Side-chain changes in a minibinder against ArsN2

A tyrosine stands out from a helix of ArsN2, an arsenic resistance N-acetyltransferase from Pseudomonadota, at a site that mixes nonpolar side chains with arginines. The binder facing it is a helical miniprotein of 66 residues. All structures and binding outcomes described here are computed, not measured.

Target sequence: MIELYLHPIPGSDPGLRTALMAANLPVDDLEEEGRQFFAFNSHGKVVGYGGMEQSGQHTLLRSLVVLPEYQGRGIGSRLPPLMFGHGYRFAMRSVFLLTETAVPFFERLGFRCIERSEAPAEILNTRQASSLCPSSATLMKLVLPEHST

Starting binder: SEEDDVEYFVGLYDLFKKTLSMEEVKQIVRPSLKSWYPDEDFDEDYDRYLRILNEVLERVRERAKQ

In silico complex, binder last:
Amino acid sequence: MIELYLHPIPGSDPGLRTALMAANLPVDDLEEEGRQFFAFNSHGKVVGYGGMEQSGQHTLLRSLVVLPEYQGRGIGSRLPPLMFGHGYRFAMRSVFLLTETAVPFFERLGFRCIERSEAPAEILNTRQASSLCPSSATLMKLVLPEHST
Amino acid sequence: SEEDDVEYFVGLYDLFKKTLSMEEVKQIVRPSLKSWYPDEDFDEDYDRYLRILNEVLERVRERAKQ
Repeated sequence: MIELYLHPIPGSDPGLRTALMAANLPVDDLEEEGRQFFAFNSHGKVVGYGGMEQSGQHTLLRSLVVLPEYQGRGIGSRLPPLMFGHGYRFAMRSVFLLTETAVPFFERLGFRCIERSEAPAEILNTRQASSLCPSSATLMKLVLPEHST
Repeated sequence: SEEDDVEYFVGLYDLFKKTLSMEEVKQIVRPSLKSWYPDEDFDEDYDRYLRILNEVLERVRERAKQ
């Protein structure tokens, strides 16, 4: 089992932009406020990236990618839980995402599909939900464990 | 509090146990806790990390028996 560590990176990180472009994921809003991105490392090498947009108790999970060399090793399913473990101190509660192709993957992680009418306005008003992702993308939701503050 | 940290990670186990193996969950919990308590020498942060980790793993083991 590859041991993974995450660390914060700025939206301007060149590795992040390169990986997202190669995966045909949006890159036009990475340096805007409210975004937090991470690199995931194993043995001194980056194996993937992930991002979150945080607003109160609502989070948009985004920009999730495993580098091609590391695909097919079960790494992708471990990235969201690592971010949720890291994010505990931010009082995260509801996590949302948009996907065209990965619904079964996220369903296995406990996300469920929702209609856009069920989502908070702050999620729908993100650039991801309003313009950068196709209108055909599926919106999904996961509720994280409750914890004391 | 250490109990709040334990309860959160046990909750994460419960959330992902149907999708991920026990070993995969352990490999999520360990790095996540290390990111909160990064000092690996034998100081107070490392002792706290070990206490929380061991308690989480014990509770996870008990839940897996049910």

That tyrosine, target Y88, initially meets D5 and Y8 of the binder's first helix. Farther along, binder L12, L15 and F16 cover nonpolar target residues, while the second helix passes over target P81 and G85. Each variant is made from and compared with the reference, the best design so far.

1. Y8R with L20P in the binder: predicted binding is much worse. In the reference, Y8 hydrogen-bonds to the backbone of target F84 and lies against Y88, P145 and H147, while L20, in the binder's loop between helices, touches target P81. The variant cannot be placed reliably. Losing the aromatic ring or constraining the loop could each be responsible.

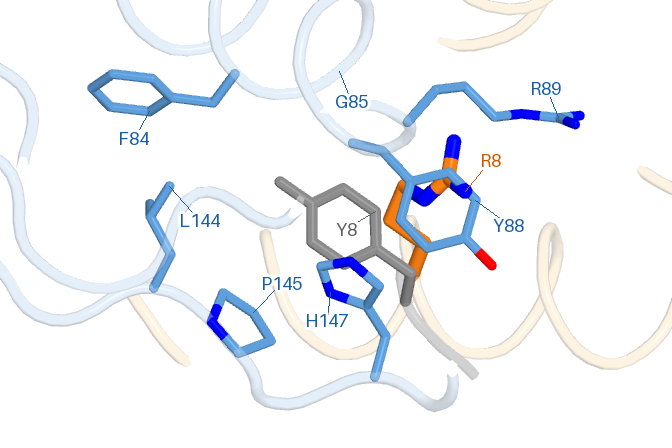
Y8R overlaid on the earlier pose, with the old side chain gray, the new one orange and target residues, including F84, Y88 and P145, blue. These views use one predicted model apiece and draw its polar contacts as dashes; a bond that most other predictions lack is treated as absent in the text.

2. Y8S with F16V, both in the first helix, is predicted to disfavor binding strongly. Binder F16 normally rests on a nonpolar patch formed by target P81, F84 and L109. With both rings replaced by small side chains, no dependable pose emerges. Lost packing is a plausible cause, though the two changes cannot be weighed separately.

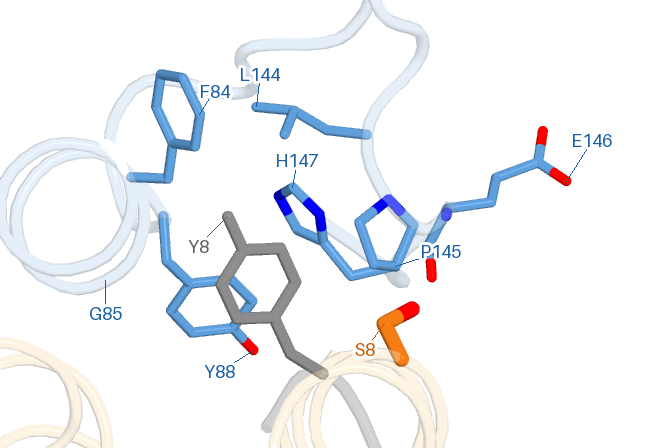
Y8S overlaid on the earlier pose, near target F84, Y88, P145 and H147.

3. L20V in the binder's loop is a probable impairment in the model. Leucine reaches target P81, whereas the valine variant has no trustworthy placement. Valine is also nonpolar but is shorter and branches nearer the backbone, which suggests that reach or shape matters here.

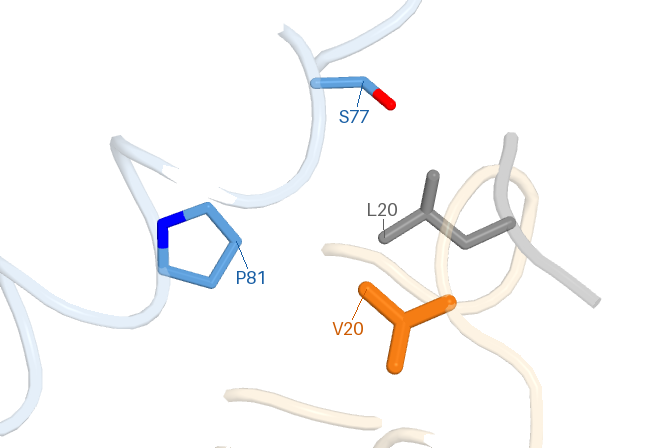
L20V beside target S77 and P81.

4. Y8N with S32F is expected to lower affinity. Asparagine lacks the ring that lies against target Y88, and phenylalanine adds bulk where S32, in the binder's second helix, approaches target G85. Lost packing and crowding are both possible, but the pose is too uncertain to distinguish them.

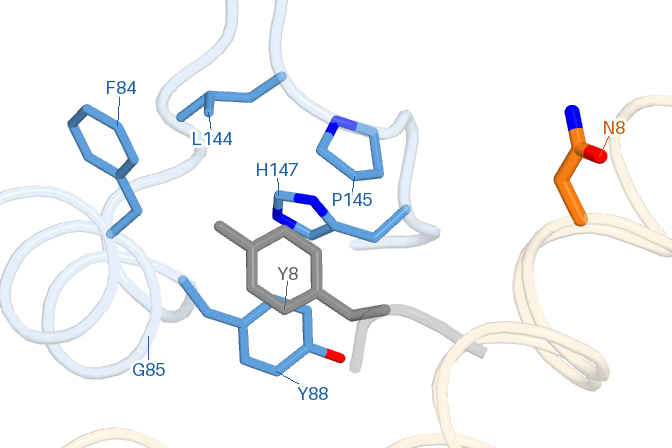
Y8N overlaid on the earlier pose, near target F84, Y88 and H147.

5. With T19P, the binder is predicted to bind far more weakly than the reference. T19, at the end of the first helix, hydrogen-bonds to the backbone of target R108 and touches L109. Proline cannot donate a hydrogen bond and may distort the helix, although no reliable pose is available to confirm this.

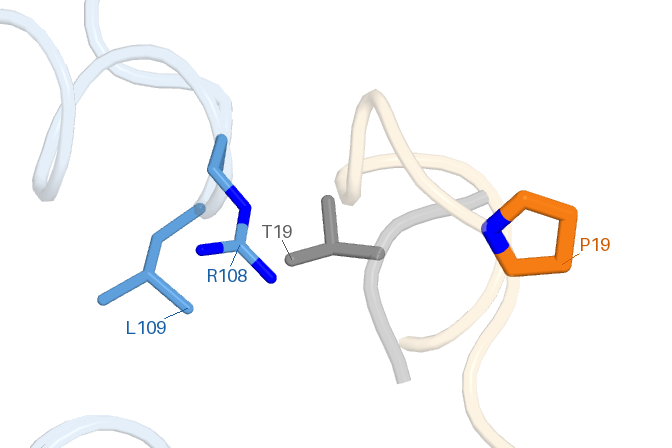
T19P beside target R108 and L109.

6. The computed verdict on D4Q with D5F is worsened binding. Early in the first helix, D5 hydrogen-bonds to target Y88 and forms a salt bridge with R89, whereas phenylalanine finds no lasting partner. Binder position 4 only grazes the target before and after. The lost polar contacts may explain the decline, but packing also changes elsewhere, with binder I28 leaving target P81.

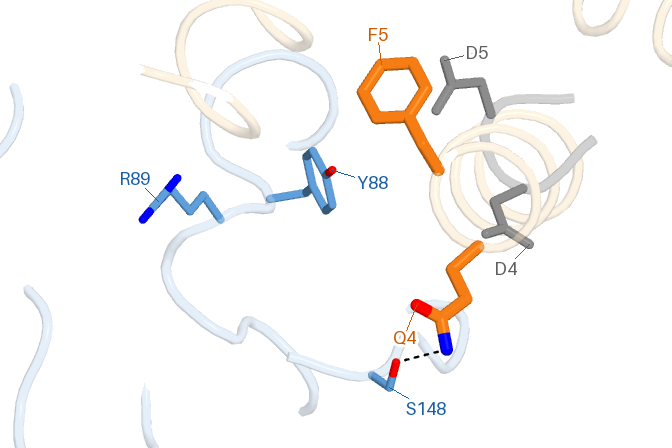
D4Q and D5F near target Y88, R89 and S148.

7. D5E in the first helix is predicted to favor binding, and this variant becomes the reference. Glutamate keeps the charge and adds a methylene group. It gives up the hydrogen bond to target Y88 and the salt bridge with R89, and lies against Y88 instead. The binder shifts: its S1 backbone hydrogen-bonds to Y88, its D4 leans on the same residue, and its Y8 reaches target G87. This closer fit around the tyrosine appears to outweigh the losses, which include binder T19's contact with target L109.

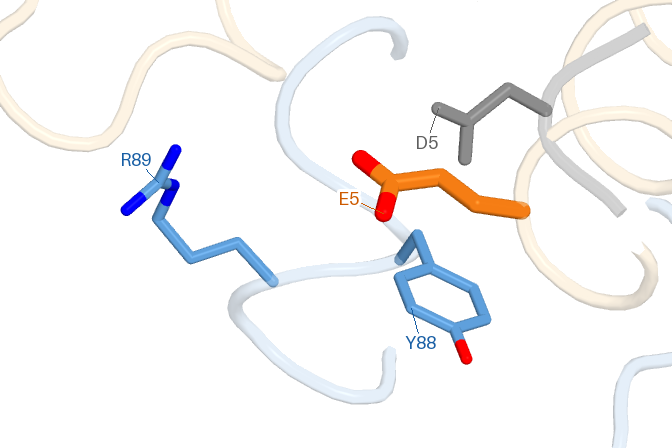
D5E beside target Y88 and R89.

8. F9S with E24V: a probable impairment of modelled binding. Binder F9 covers target G85, where the absence of a side chain leaves room for a ring, and serine makes no stable contact. In the second helix, V24 still touches target R78 but cannot keep the salt bridge that E24 makes in the reference. Either loss could matter, and a new hydrogen bond from binder Q27 to R78 does not appear to compensate.

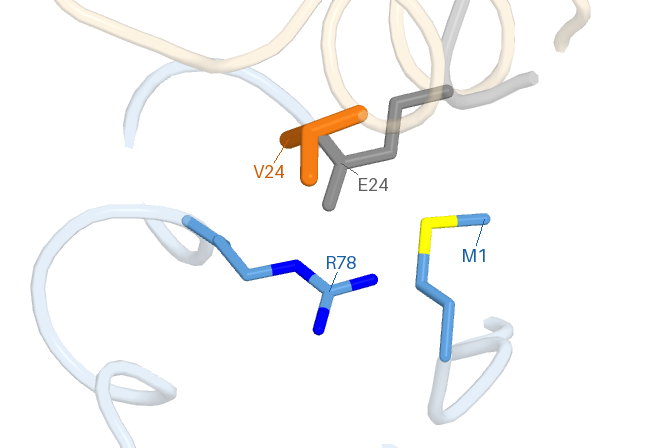
E24V near target M1 and R78.

9. L12Y in the first helix is expected to lower affinity sharply. Leucine sits against target F84 and P145. Tyrosine keeps F84 but trades P145 for P81, to whose backbone it hydrogen-bonds. The pose shifts, and binder P31 loses target G85 and H86. The larger side chain seems to gain its hydrogen bond at the expense of the surrounding fit.

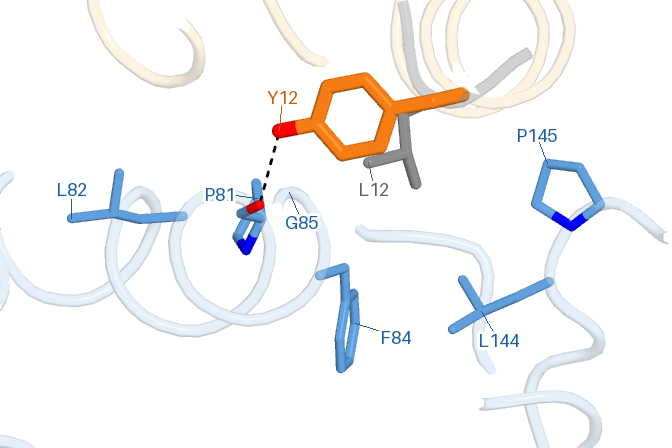
L12Y among target P81, F84, G85 and P145.

10. The F16I binder is predicted to bind more weakly than the reference. Phenylalanine spans target P81, F84, L109 and L142, while isoleucine retains only P81. Binder L12 also loses target P145. Nonpolar character alone seems insufficient, probably because covering this patch takes the breadth of a ring.

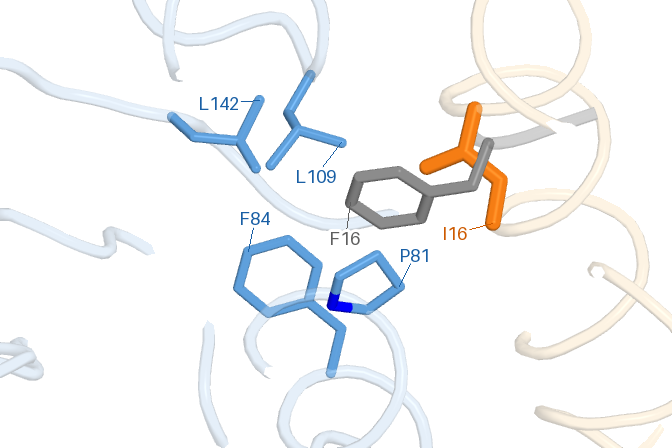
F16I among target P81, F84, L109 and L142.

11. For E5A with F16D, the computed verdict is much worse binding. Alanine shortens the side chain that rests on target Y88, and aspartate puts a charge where F16 meets the nonpolar patch. Burying that charge would probably be costly, but the variant has no credible pose and neither change is isolated.

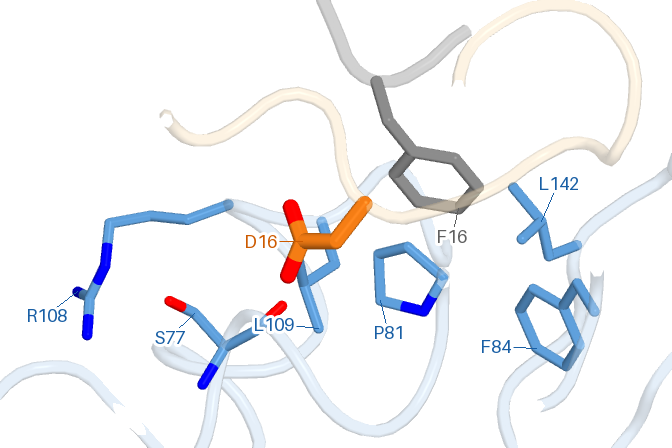
F16D overlaid on the earlier pose, near target P81, F84, L109 and L142.

12. Y8I is predicted to disfavor binding strongly. In the reference, Y8 hydrogen-bonds to the backbone of target F84 and nestles among G87, Y88, P145 and H147. With isoleucine, the binder's placement becomes uncertain. Because this change stands alone, it points to the tyrosine itself, without separating the value of its ring from that of its hydroxyl.

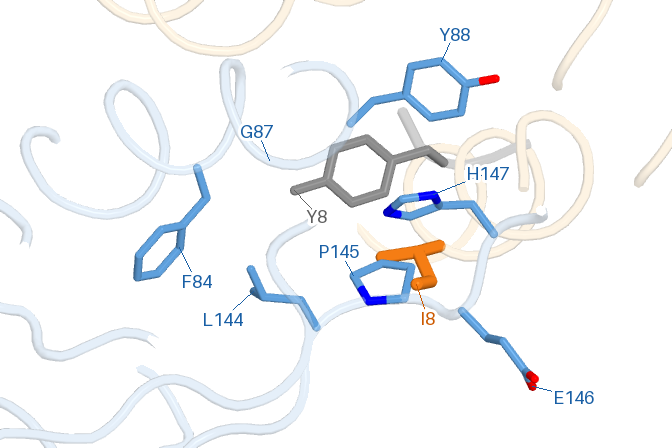
Y8I overlaid on the earlier pose, near target F84, G87, Y88 and P145.

13. D4L with L15V, both in the first helix: a probable impairment in the prediction. D4 rests against target Y88 and S148, which leucine merely brushes, and the binder's S1 loses its hydrogen bond to Y88. V15 keeps the contact with target L142 and adds P145. Loosening around Y88 is one explanation, but the valine may contribute too.

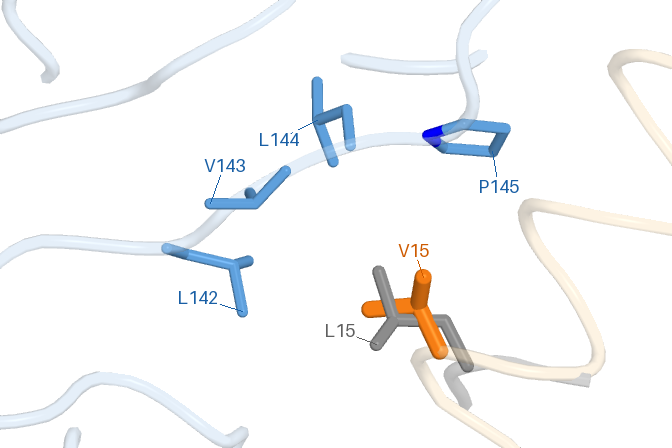
L15V beside target L142, V143, L144 and P145.

14. W36K is expected to leave affinity about the same, and it is not carried forward. In the loop after the second helix, tryptophan contacts target L6, H7, P8 and H86. In a shifted pose, lysine still touches H7, makes backbone hydrogen bonds to target H7 and N41, and forms a salt bridge with D13. Polar contacts appear to offset the lost packing.

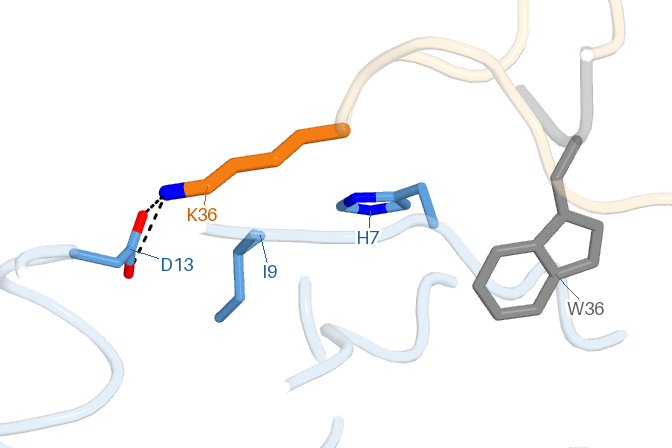
W36K near target H7, I9 and D13, with the old binder overlaid on the new pose.

15. With E23N and E24D in the second helix, the binder is predicted to bind more strongly than the reference, and it takes over that role. E23 has no persistent contact, whereas N23 touches target E3. D24 preserves the salt bridge with target R78 and now rests against L82. Removing a negative charge near E3 may ease repulsion, and the shorter acid may fit more closely, but the gain can be assigned only to the pair.

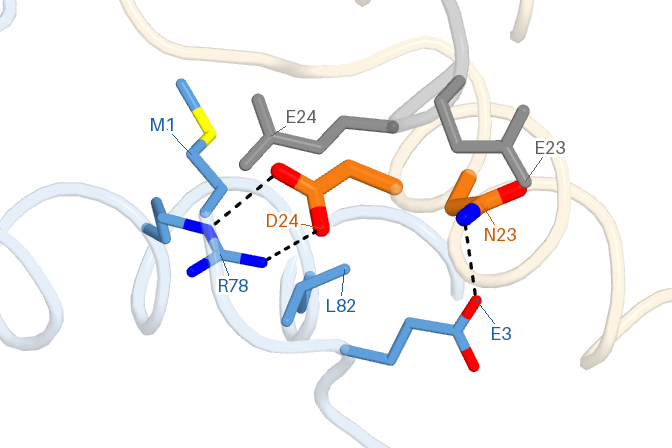
E23N and E24D near target M1, E3, R78 and L82.

16. The computed verdict on L15V with K18V is much worse binding. Late in the first helix, V15 trades target L142 for P145, while position 18 has no regular partner before or after. Binder S1, P31 and W36 also lose contacts. Valine is a poor helix former, so two of them may unsettle this segment; the local contacts alone do not explain so large a drop.

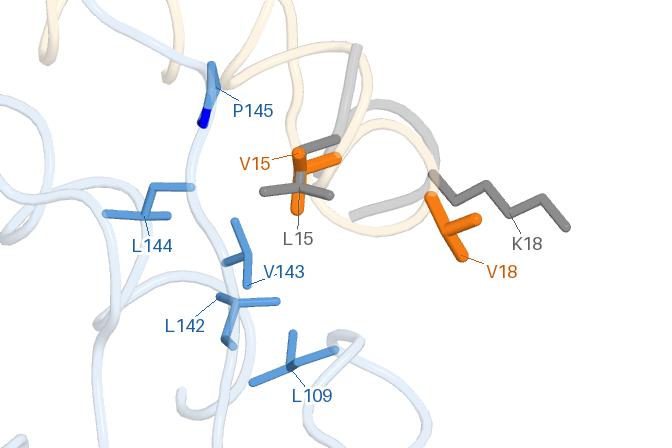
L15V and K18V near target L109, L142 and P145.

17. L12F is predicted to disfavor binding strongly. Phenylalanine keeps target F84 but leaves P145 for P81 and G85, and binder S1, D4 and E5 all lose their contacts with target Y88. As with tyrosine, a ring at this position seems to disturb the fit elsewhere.

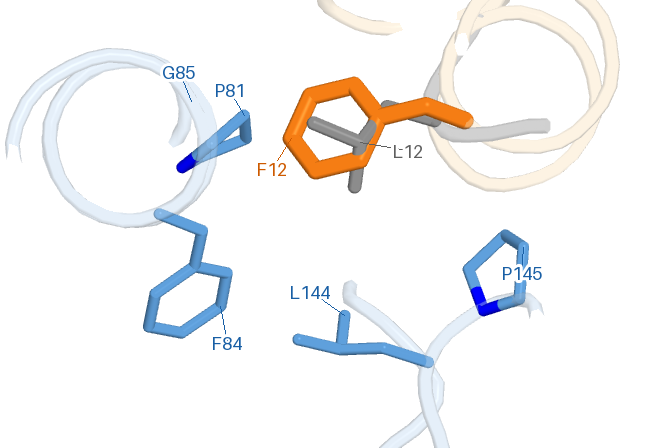
L12F among target P81, F84, G85 and P145.

The best design overall is variant 15, which carries D5E, E23N and E24D. It is predicted to bind far better than the starting design, and its interface is modelled with confidence.

Final binder: SEEDEVEYFVGLYDLFKKTLSMNDVKQIVRPSLKSWYPDEDFDEDYDRYLRILNEVLERVRERAKQ

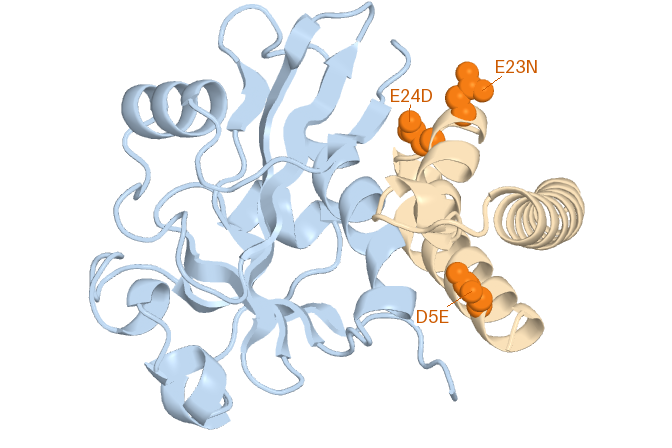
The final complex, with the target pale blue, the binder pale orange and the side chains changed by D5E, E23N and E24D as orange spheres.

Against this target, the predictions favor a first helix with tyrosine at position 8, reaching the backbone of target F84, and phenylalanine at 16, spanning the patch from P81 to L142. Between them, position 12 does better with leucine than with either aromatic residue tried. Glutamate at 5 suits target Y88, and leucine is preferred to valine at 20. On the second helix, the favored pairing is a neutral amide at 23, near target E3, with a short acid at 24, facing R78. Loop position 36 accepts tryptophan or lysine.

The predictions argue against removing the rings at binder positions 8 and 16, adding one at 12, or placing proline at 19. With less certainty, because the evidence comes from paired changes, they also favor keeping binder D4, F9 and L15.